A methionine on a surface loop marks this site on major sperm protein isoform alpha from Ascaris suum. Beside the loop run several strands, and beyond them lies a short helix carrying an arginine. The binder is a nanobody, edited by a script that always builds on the current lead. Every structure and binding outcome here comes from a prediction model, and nothing has been measured in an assay.

Target: AQSVPPGDINTQPSQKIVFNAPYDDKHTYHIKITNAGGRRIGWAIKTTNMRRLSVDPPCGVLDPKEKVLMAVSCDTFNAATEDLNNDRITIEWTNTPDGAAKQFRREWFQGDGMVRRKNLPIEYNL

Starting binder: QVQLQESGGGLVQAGGSLRLSCAASGRTFSRYVFGWFRQAPGKEREFVAAIGWSPGNTYDADSVKGRFAISRDNAKNTVYLQMNSLKPEDTAVYYCAADLFGATPDSSEFWDYWGQGTQVTVSS

Folding the sequences together gives this model.
């Protein structure tokens, strides 16, 4: 129903994403996103730093207990001069409509249903 | 839903400046990532710049870095592209685009909403 909140997701790592110096080459880390709820969800990613951070895949659909590995990459940057704080990715998710095909639709995030969010801060070790 | 309308294109001499505007309809402006793309005749659409909902979250294509600046005004529901030091190779139709997420901003296939375009012509 439109008013039913989405269930939980689990992520591994659960608290933060850590990249390690040096930052003169692209780094890629994988996170696992699991639908820990009882209903199918659509999920998508936002980042605070589109120049530096990229993800693959950027969105998808997960049935209960289903999981996806998402690559999170950090492009090269100058750690001595650029901001190292305030970077994060945000996972947004919402229930899919009853009867919808298993194919991500951005419209699901614009309707009456609740959208939940989880932030994973980025930590840059030097 | 968002609808986008570009303006501010025109003819300018090399070395000159133009400021493009993209007016977005709707109360959800602050939730969108916005971008500019351009397309010269006979070429594929090329990423120019993108701006997220957070301050300072911008990304510029290498071909325009240091010359173009994207910005947004949430009070006016408008996105801007300031184009300085224009070159004849900047001649193209410029398109405004919007997406809720923006996780792959330099790939045109991941942008949900598009304007009609505005012509920019840079004479030598």
């Amino acid at each position: 129903a439109q008013s039913v909140p989405p269930g939980d997701i689990n992520t591994q790592p659960s608290q933060k994403i850590v990249f390690n110096a040096p930052y003169d080459d692209k780094h890629t880390y994988h996170i696992k996103i699991t639908n820990a709820g009882g209903r199918r969800i659509g999920w998508a990613i936002k980042t605070t730093n589109m120049r530096r951070l990229s993800v693959d895949p950027p969105c998808g659909v997960l049935d209960p207990k289903e999981k996806v590995l998402m690559a999170v990459s950090c492009d090269t940057f100058n750690a001595a001069t650029e901001d190292l704080n305030n970077d994060r990715i945000t996972i947004e998710w919402t229930n899919t409509p009853d009867g919808a095909a298993k194919q991500f639709r951005r419209e699901w995030f614009q309707g009456d249903g609740m959208v939940r969010r989880k932030n994973l801060p980025i930590e840059y070790n030097l | 839903q968002v609808q986008l309308q570009e303006s501010g294109g025109g003819l300018v001499q090399a070395g000159g400046s133009l400021r493009l505007s993209c007016a977005a309809s709707g109360r959800t402006f602050s939730r969108y990532v916005f971008g500019w793309f351009r397309q010269a005749p006979g070429k594929e659409r090329e990423f120019v710049a993108a701006i997220g909902w957070s301050p300072g979250n911008t990304y510029d294509a290498d071909s325009v870095k240091g010359r173009f600046a994207i910005s947004r005004d949430n009070a006016k529901n408008t996105v801007y592209l300031q184009m300085n030091s224009l070159k004849p190779e900047d001649t193209a139709v410029y398109y405004c685009a919007a997406d809720l997420f923006g996780a792959t901003p330099d790939s045109s296939e991941f942008w949900d909403y598009w304007g009609q375009g505005t012509q920019v012509t840079v004479s030598s």

Numbering runs sequentially along each chain, not by an antibody scheme. At the start, the binder's Val33, Ala50, Asn57, Tyr59 and Pro105 gather around the target's Met50. From CDR3, Phe101 lies between the target's strands and helix, and Asp99 forms a salt bridge with the target's Arg106. From CDR1, Arg31 and Tyr32 hydrogen-bond to that helix.

## Variant 1: S107R

On this prediction, S107R would make binding stronger. The binder's Ser107, in CDR3, has no lasting contact, whereas arginine just reaches the target's Asp56. The touch is light, but a long, positive side chain plausibly suits this acidic spot. The variant becomes the current lead.

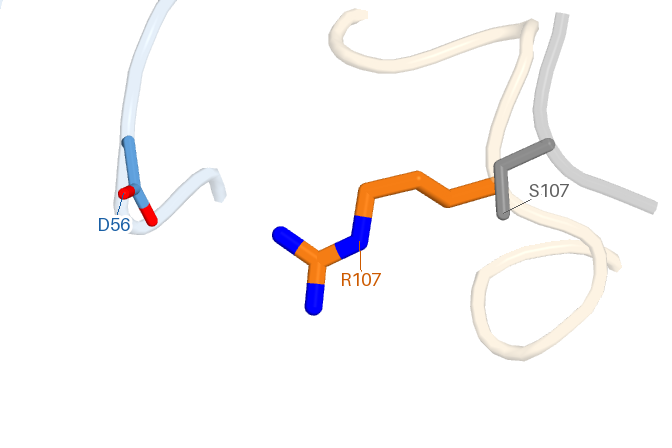
S107R near the target's Asp56, with the old side chain gray, the new one orange and target residues blue. Dashes in these pictures mark polar contacts in a single prediction; the text follows the consensus of the predictions, so the two can differ.

## Variant 2: Y32W and D99N

Under Y32W and D99N, predicted affinity moves sharply downward. The binder's Tyr32 hydrogen-bonds to the target's Gln110, while tryptophan only rests against it. Neutral Asn99 loses the salt bridge that Asp99 makes to the target's Arg106, and the binder's Phe101 also loses touch with that arginine. Either edit could be responsible, and neither is kept.

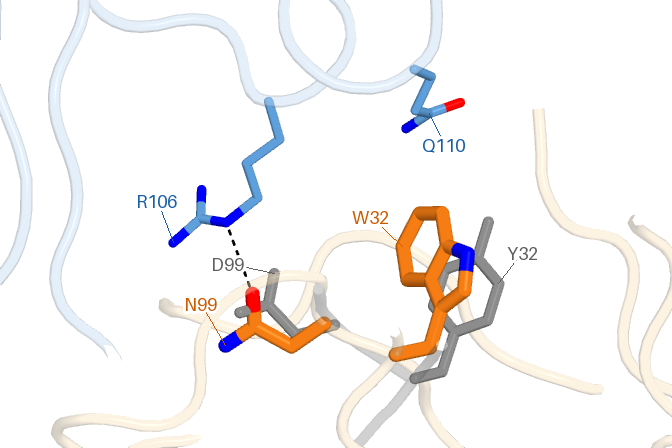
Y32W and D99N with the target's Arg106 and Gln110.

## Variant 3: T104S and F110Y

With T104S and F110Y, the binder is expected to bind more strongly. Both CDR3 positions lie against the target's Pro58 before and after. Ser104 adds a hydrogen bond to the backbone of the target's Val55, perhaps because its hydroxyl turns more freely than threonine's. Tyr110 retains the backbone hydrogen bond to the target's Arg106. The credit cannot be divided, and both edits join the current lead.

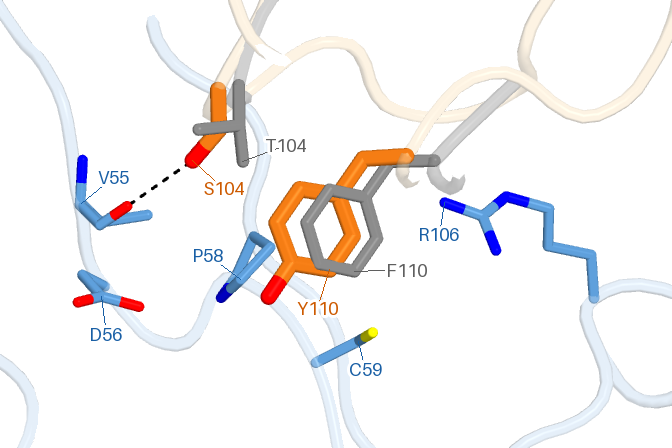
T104S and F110Y with the target's Val55, Asp56, Pro58, Cys59 and Arg106.

## Variant 4: G56S

G56S makes predicted binding essentially no different. Neither glycine nor serine at this CDR2 position holds a contact with the target, so the current lead stays as it is.

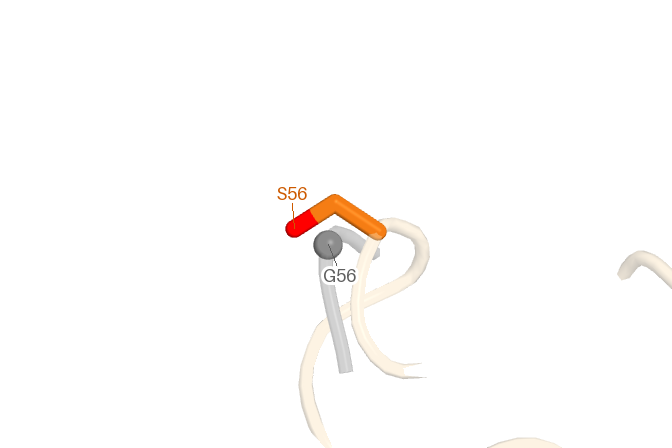
G56S, with no target residue close enough to draw.

## Variant 5: G56S and D112E

On this prediction, G56S with D112E would make binding stronger. The binder's Ser56 again sits clear of the target, and Glu112 in CDR3 lies against the target's Arg106, as aspartate does. Since G56S alone is neutral, D112E is the likelier source. A longer acid may sit more comfortably by the arginine, though the contacts show no difference. Both edits are carried forward.

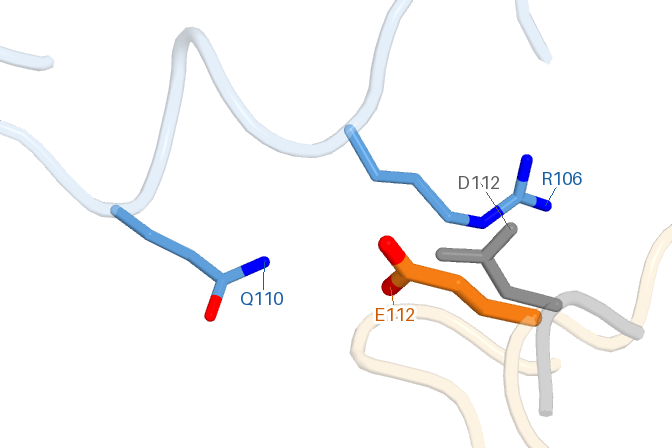
D112E with the target's Arg106 and Gln110.

## Variant 6: N57L

Under N57L, computed affinity moves downward. The binder's Asn57, in CDR2, hydrogen-bonds to the backbone of the target's Thr48 and Met50. Leucine still leans on the target's Asn49 and Met50 but cannot make those bonds, which probably leaves exposed backbone without a partner. The edit is dropped.

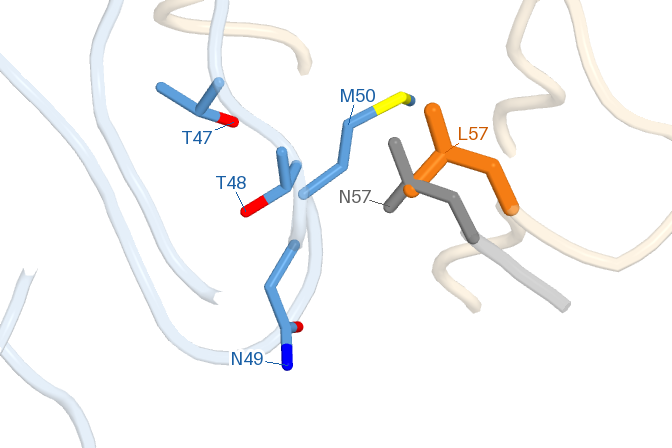
N57L beside the target's Thr47, Thr48, Asn49 and Met50.

## Variant 7: Y32W and I51F

Edited by Y32W and I51F, the binder is predicted to bind less strongly. Trp32 again gives up the hydrogen bond to the target's Gln110, and the binder's Leu100 loses that residue too. In CDR2, Phe51 only grazes the target's Met50, as isoleucine does. Both variants carrying Y32W fall back, which casts suspicion on it without isolating it. The current lead stands.

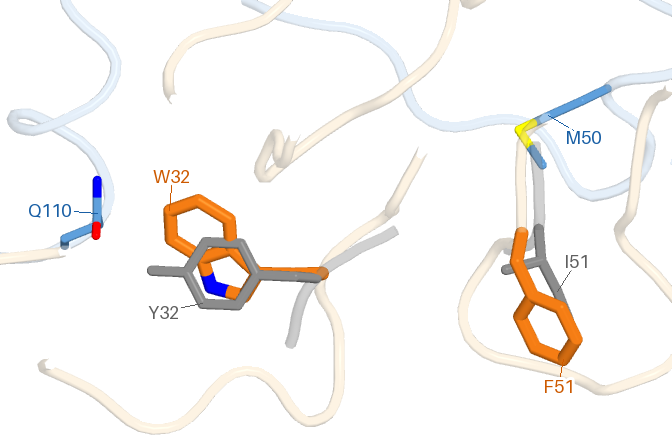
Y32W and I51F with the target's Met50 and Gln110.

## Variant 8: F101E and R107H

F101E with R107H makes predicted binding far weaker, and the model cannot place the binder reliably. In the current lead, Phe101 nestles among the target's Ala44, Ile45, Lys46, Glu92, Phe104, Arg106 and Phe109, while the binder's Arg107 now forms a salt bridge with the target's Asp56. Glutamate would put a charge into a largely hydrophobic pocket, and the shorter, mostly neutral histidine would probably lose the bridge. Both edits are discarded.

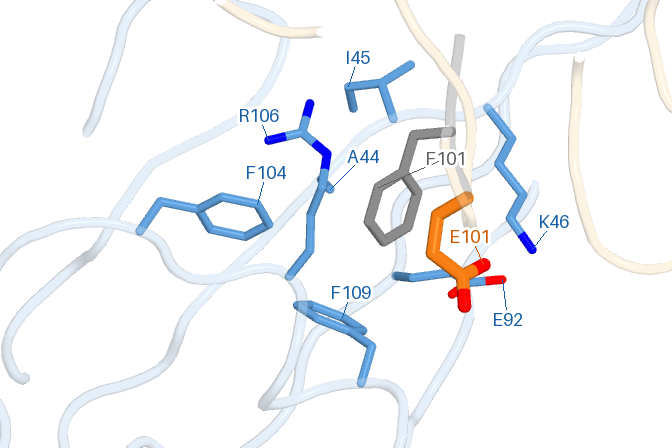
F101E laid onto the earlier design's pose, among the target's Ala44, Ile45, Lys46, Glu92, Phe104, Arg106 and Phe109.

## Variant 9: L100G

On this prediction, L100G would make binding weaker. The binder's Leu100 rests on the target's Gln110, whereas glycine merely brushes the target's Lys46. The binder's Tyr32 also loses its hydrogen bond to Gln110, and Phe101 loses the target's Phe104. Leucine seems to brace its neighbors, and it stays.

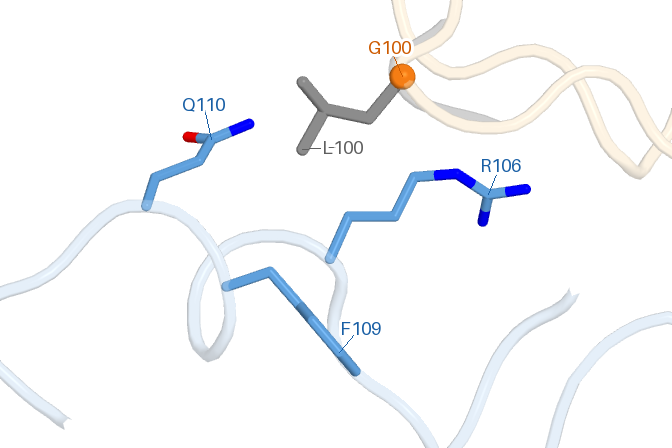
L100G with the target's Arg106, Phe109 and Gln110.

## Variant 10: N57D

Under N57D, modelled affinity hardly moves. Aspartate keeps a hydrogen bond to the backbone of the target's Met50 but loses asparagine's contacts with Thr48 and Asn49. Elsewhere, the binder's Ala103 gains a backbone hydrogen bond with the target's Val55. Compared with leucine, a small polar side chain appears to suit this loop. The current lead keeps Asn57.

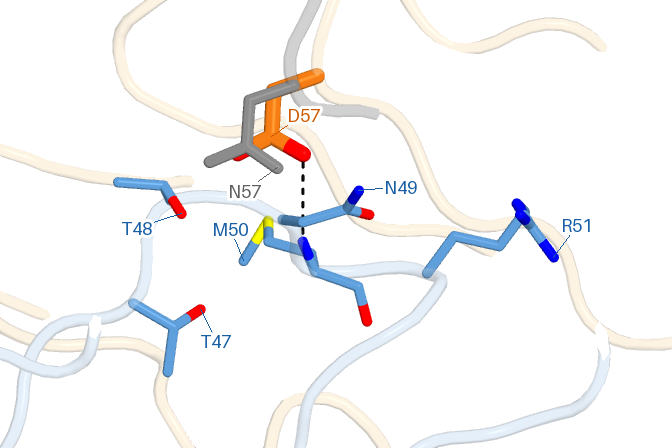
N57D beside the target's loop from Thr47 to Arg51.

## Variant 11: G102W and A103M

With G102W and A103M, the binder is expected to bind far less strongly, and no dependable complex emerges. In the current lead, Gly102 skims the target's Met50 and Ala103 sits against the target's Ile45. There is probably too little room for one or both of the larger side chains, and neither is kept.

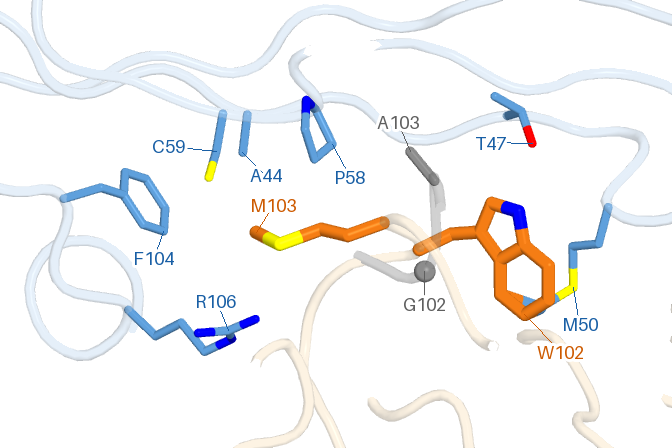
G102W and A103M with target residues including Ala44, Met50, Pro58 and Arg106.

## Variant 12: L100I and F101L

L100I with F101L makes predicted binding much weaker. The binder's Ile100 shifts from the target's Gln110 to Arg106 and Phe109. Leu101 keeps the target's Ala44 and Arg106 and picks up Cys59, but loses the rest of the phenylalanine's pocket. The binder's Ser104 also lets go of the target's Val55 and Pro58. Hydrophobicity alone seems insufficient without the right shapes, though the two edits cannot be separated. Both are dropped.

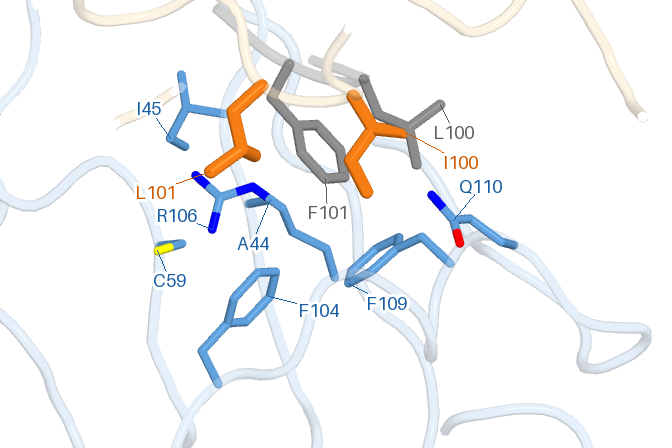
L100I and F101L with target residues including Ala44, Cys59, Arg106, Phe109 and Gln110.

## Variant 13: N57D and L100G

On this prediction, N57D with L100G would make binding far weaker. The binder's Asp57 lacks the hydrogen bond to the target's Thr48, and Gly100 repeats its earlier losses at the target's Gln110 and Phe104. New hydrogen bonds from the binder's Glu112 and Tyr113 to Gln110 do not compensate. The pair fares worse than either edit alone, so N57D may be tolerable only while the rest of the interface holds. The current lead is unchanged.

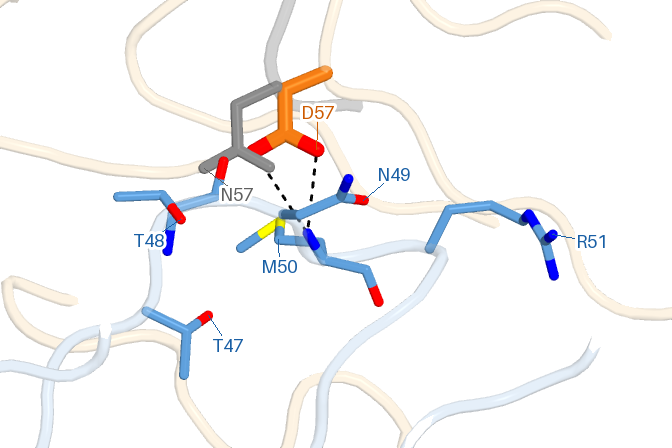
N57D with the target's Thr47, Thr48, Asn49, Met50 and Arg51.

## Variant 14: W53Y and G102K

Under W53Y and G102K, computed affinity moves steeply downward. Tyr53, in CDR2, lies against the target's Lys46 just as tryptophan does. Lys102, however, brings a positive charge close to the target's Arg106. The binder's Glu112 gains a salt bridge to that arginine, but its Arg107 loses the one to the target's Asp56. The lysine looks the likelier cause, and neither edit is retained.

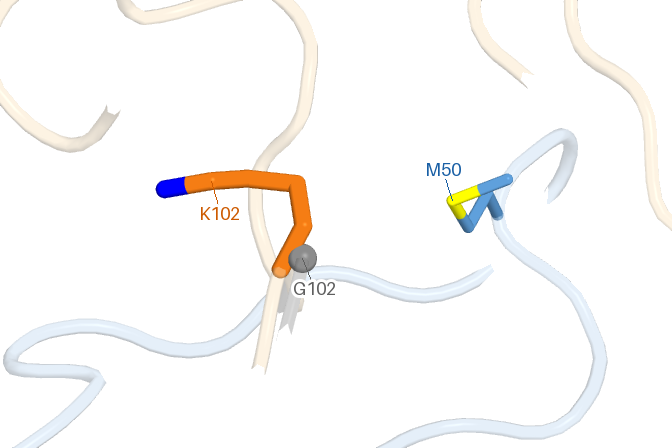
G102K near the target's Met50.

## Variant 15: Y113F

Edited by Y113F, the binder is predicted to bind about as strongly as before. Its Tyr113, in CDR3, only grazes the target's Gln110, and phenylalanine makes no lasting contact. The hydroxyl appears to contribute little, and the edit is not adopted.

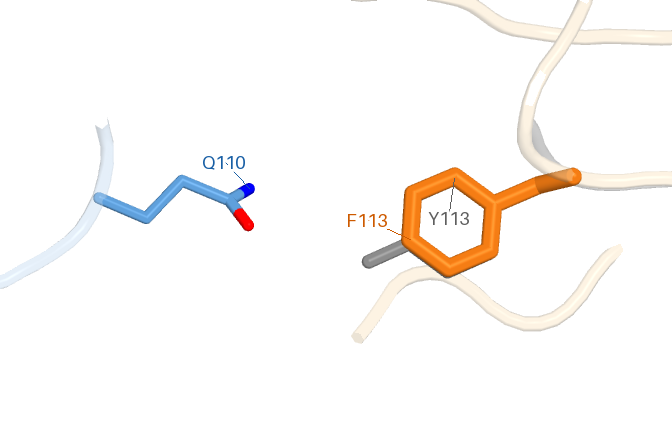
Y113F near the target's Gln110.

## Variant 16: Y59S

Y59S makes little difference to predicted binding. The binder's Tyr59, in CDR2, covers the target's Met50 and Arg51, while serine reaches only Met50. The binder's Ala103 gains a backbone hydrogen bond with the target's Val55, which may offset the loss. The ring seems dispensable, but the current lead keeps it.

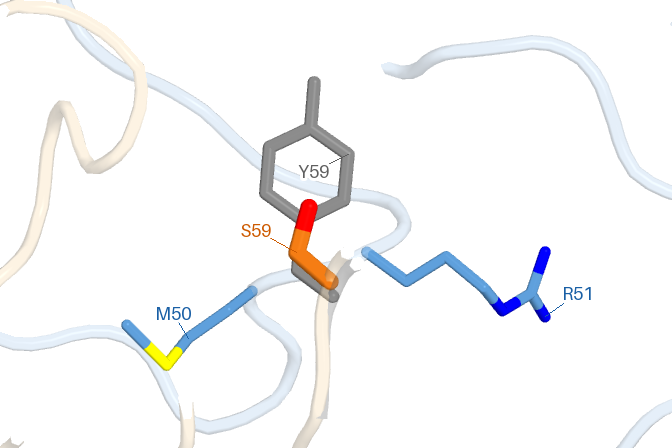
Y59S with the target's Met50 and Arg51.

## Variant 17: N57F and F101Y

On this prediction, N57F with F101Y would make binding far weaker, leaving no trustworthy placement of the binder. Phe57 cannot make asparagine's hydrogen bonds to the target's loop, and Tyr101 would have to fit a hydroxyl into the pocket that phenylalanine fills. Either might be the problem, and both are set aside.

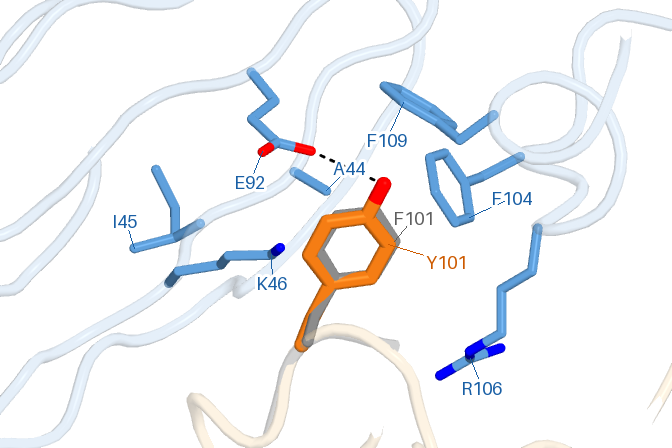
F101Y with the target's Ala44, Ile45, Lys46, Glu92, Phe104, Arg106 and Phe109.

## Variant 18: G102K

Under G102K, predicted affinity moves far downward, and the model settles on no convincing complex. This edit alone is therefore enough to account for the drop in variant 14. Repulsion from the target's Arg106 may contribute, but the result with G102W and A103M suggests that bulk, or the loss of glycine's backbone freedom, could matter too. The binder keeps Gly102.

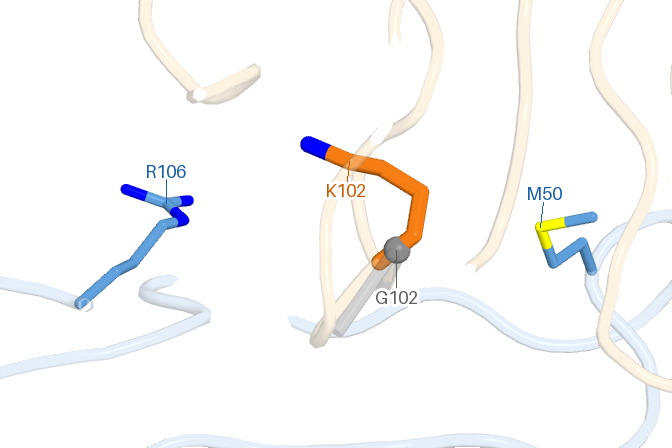
G102K with the target's Met50 and Arg106.

## The resulting binder

The best design overall is variant 5, which carries G56S, T104S, S107R, F110Y and D112E. It is predicted to bind far more strongly than the starting binder, with a confidently modelled interface.

Final binder: QVQLQESGGGLVQAGGSLRLSCAASGRTFSRYVFGWFRQAPGKEREFVAAIGWSPSNTYDADSVKGRFAISRDNAKNTVYLQMNSLKPEDTAVYYCAADLFGASPDRSEYWEYWGQGTQVTVSS

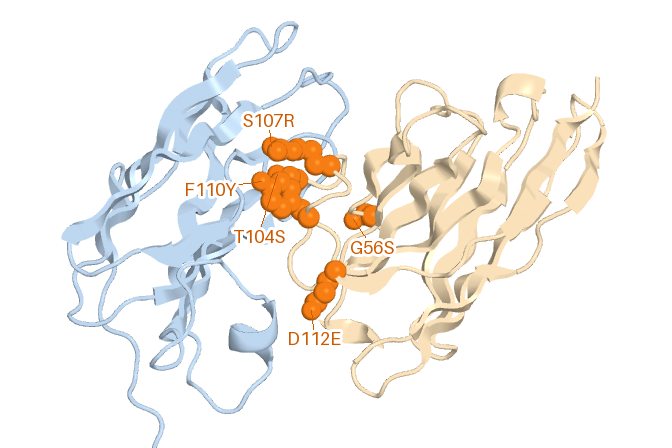
The whole final complex, with the target pale blue, the binder pale orange and side chains that differ from the start as orange spheres.

## What this target wants

The predictions favor a binder centered on Phe101, with its plain aromatic ring between the target's strands and helix. Every replacement fares badly, although each comes with a second edit. On either side, they favor Leu100 as a hydrophobic brace, glycine at 102 and probably a small side chain at 103.

Around that core, the favored designs match the target's charges, with Asp99 and Glu112 by the target's Arg106, and Arg107 by its Asp56. They also offer hydrogen bonds from Tyr32 to the target's Gln110, from Ser104 to its Val55 backbone, and from a small polar residue at 57 to its Met50 loop. Tyr110 rests on the target's Pro58 and Cys59. Binder positions 56, 59 and 113 tolerate the edits tried there.

The predictions argue against hydrophobic side chains at binder position 57, stripping the side chain from 100, and adding bulk or positive charge at 102. They also caution against combining edits that each loosen a different part of the interface.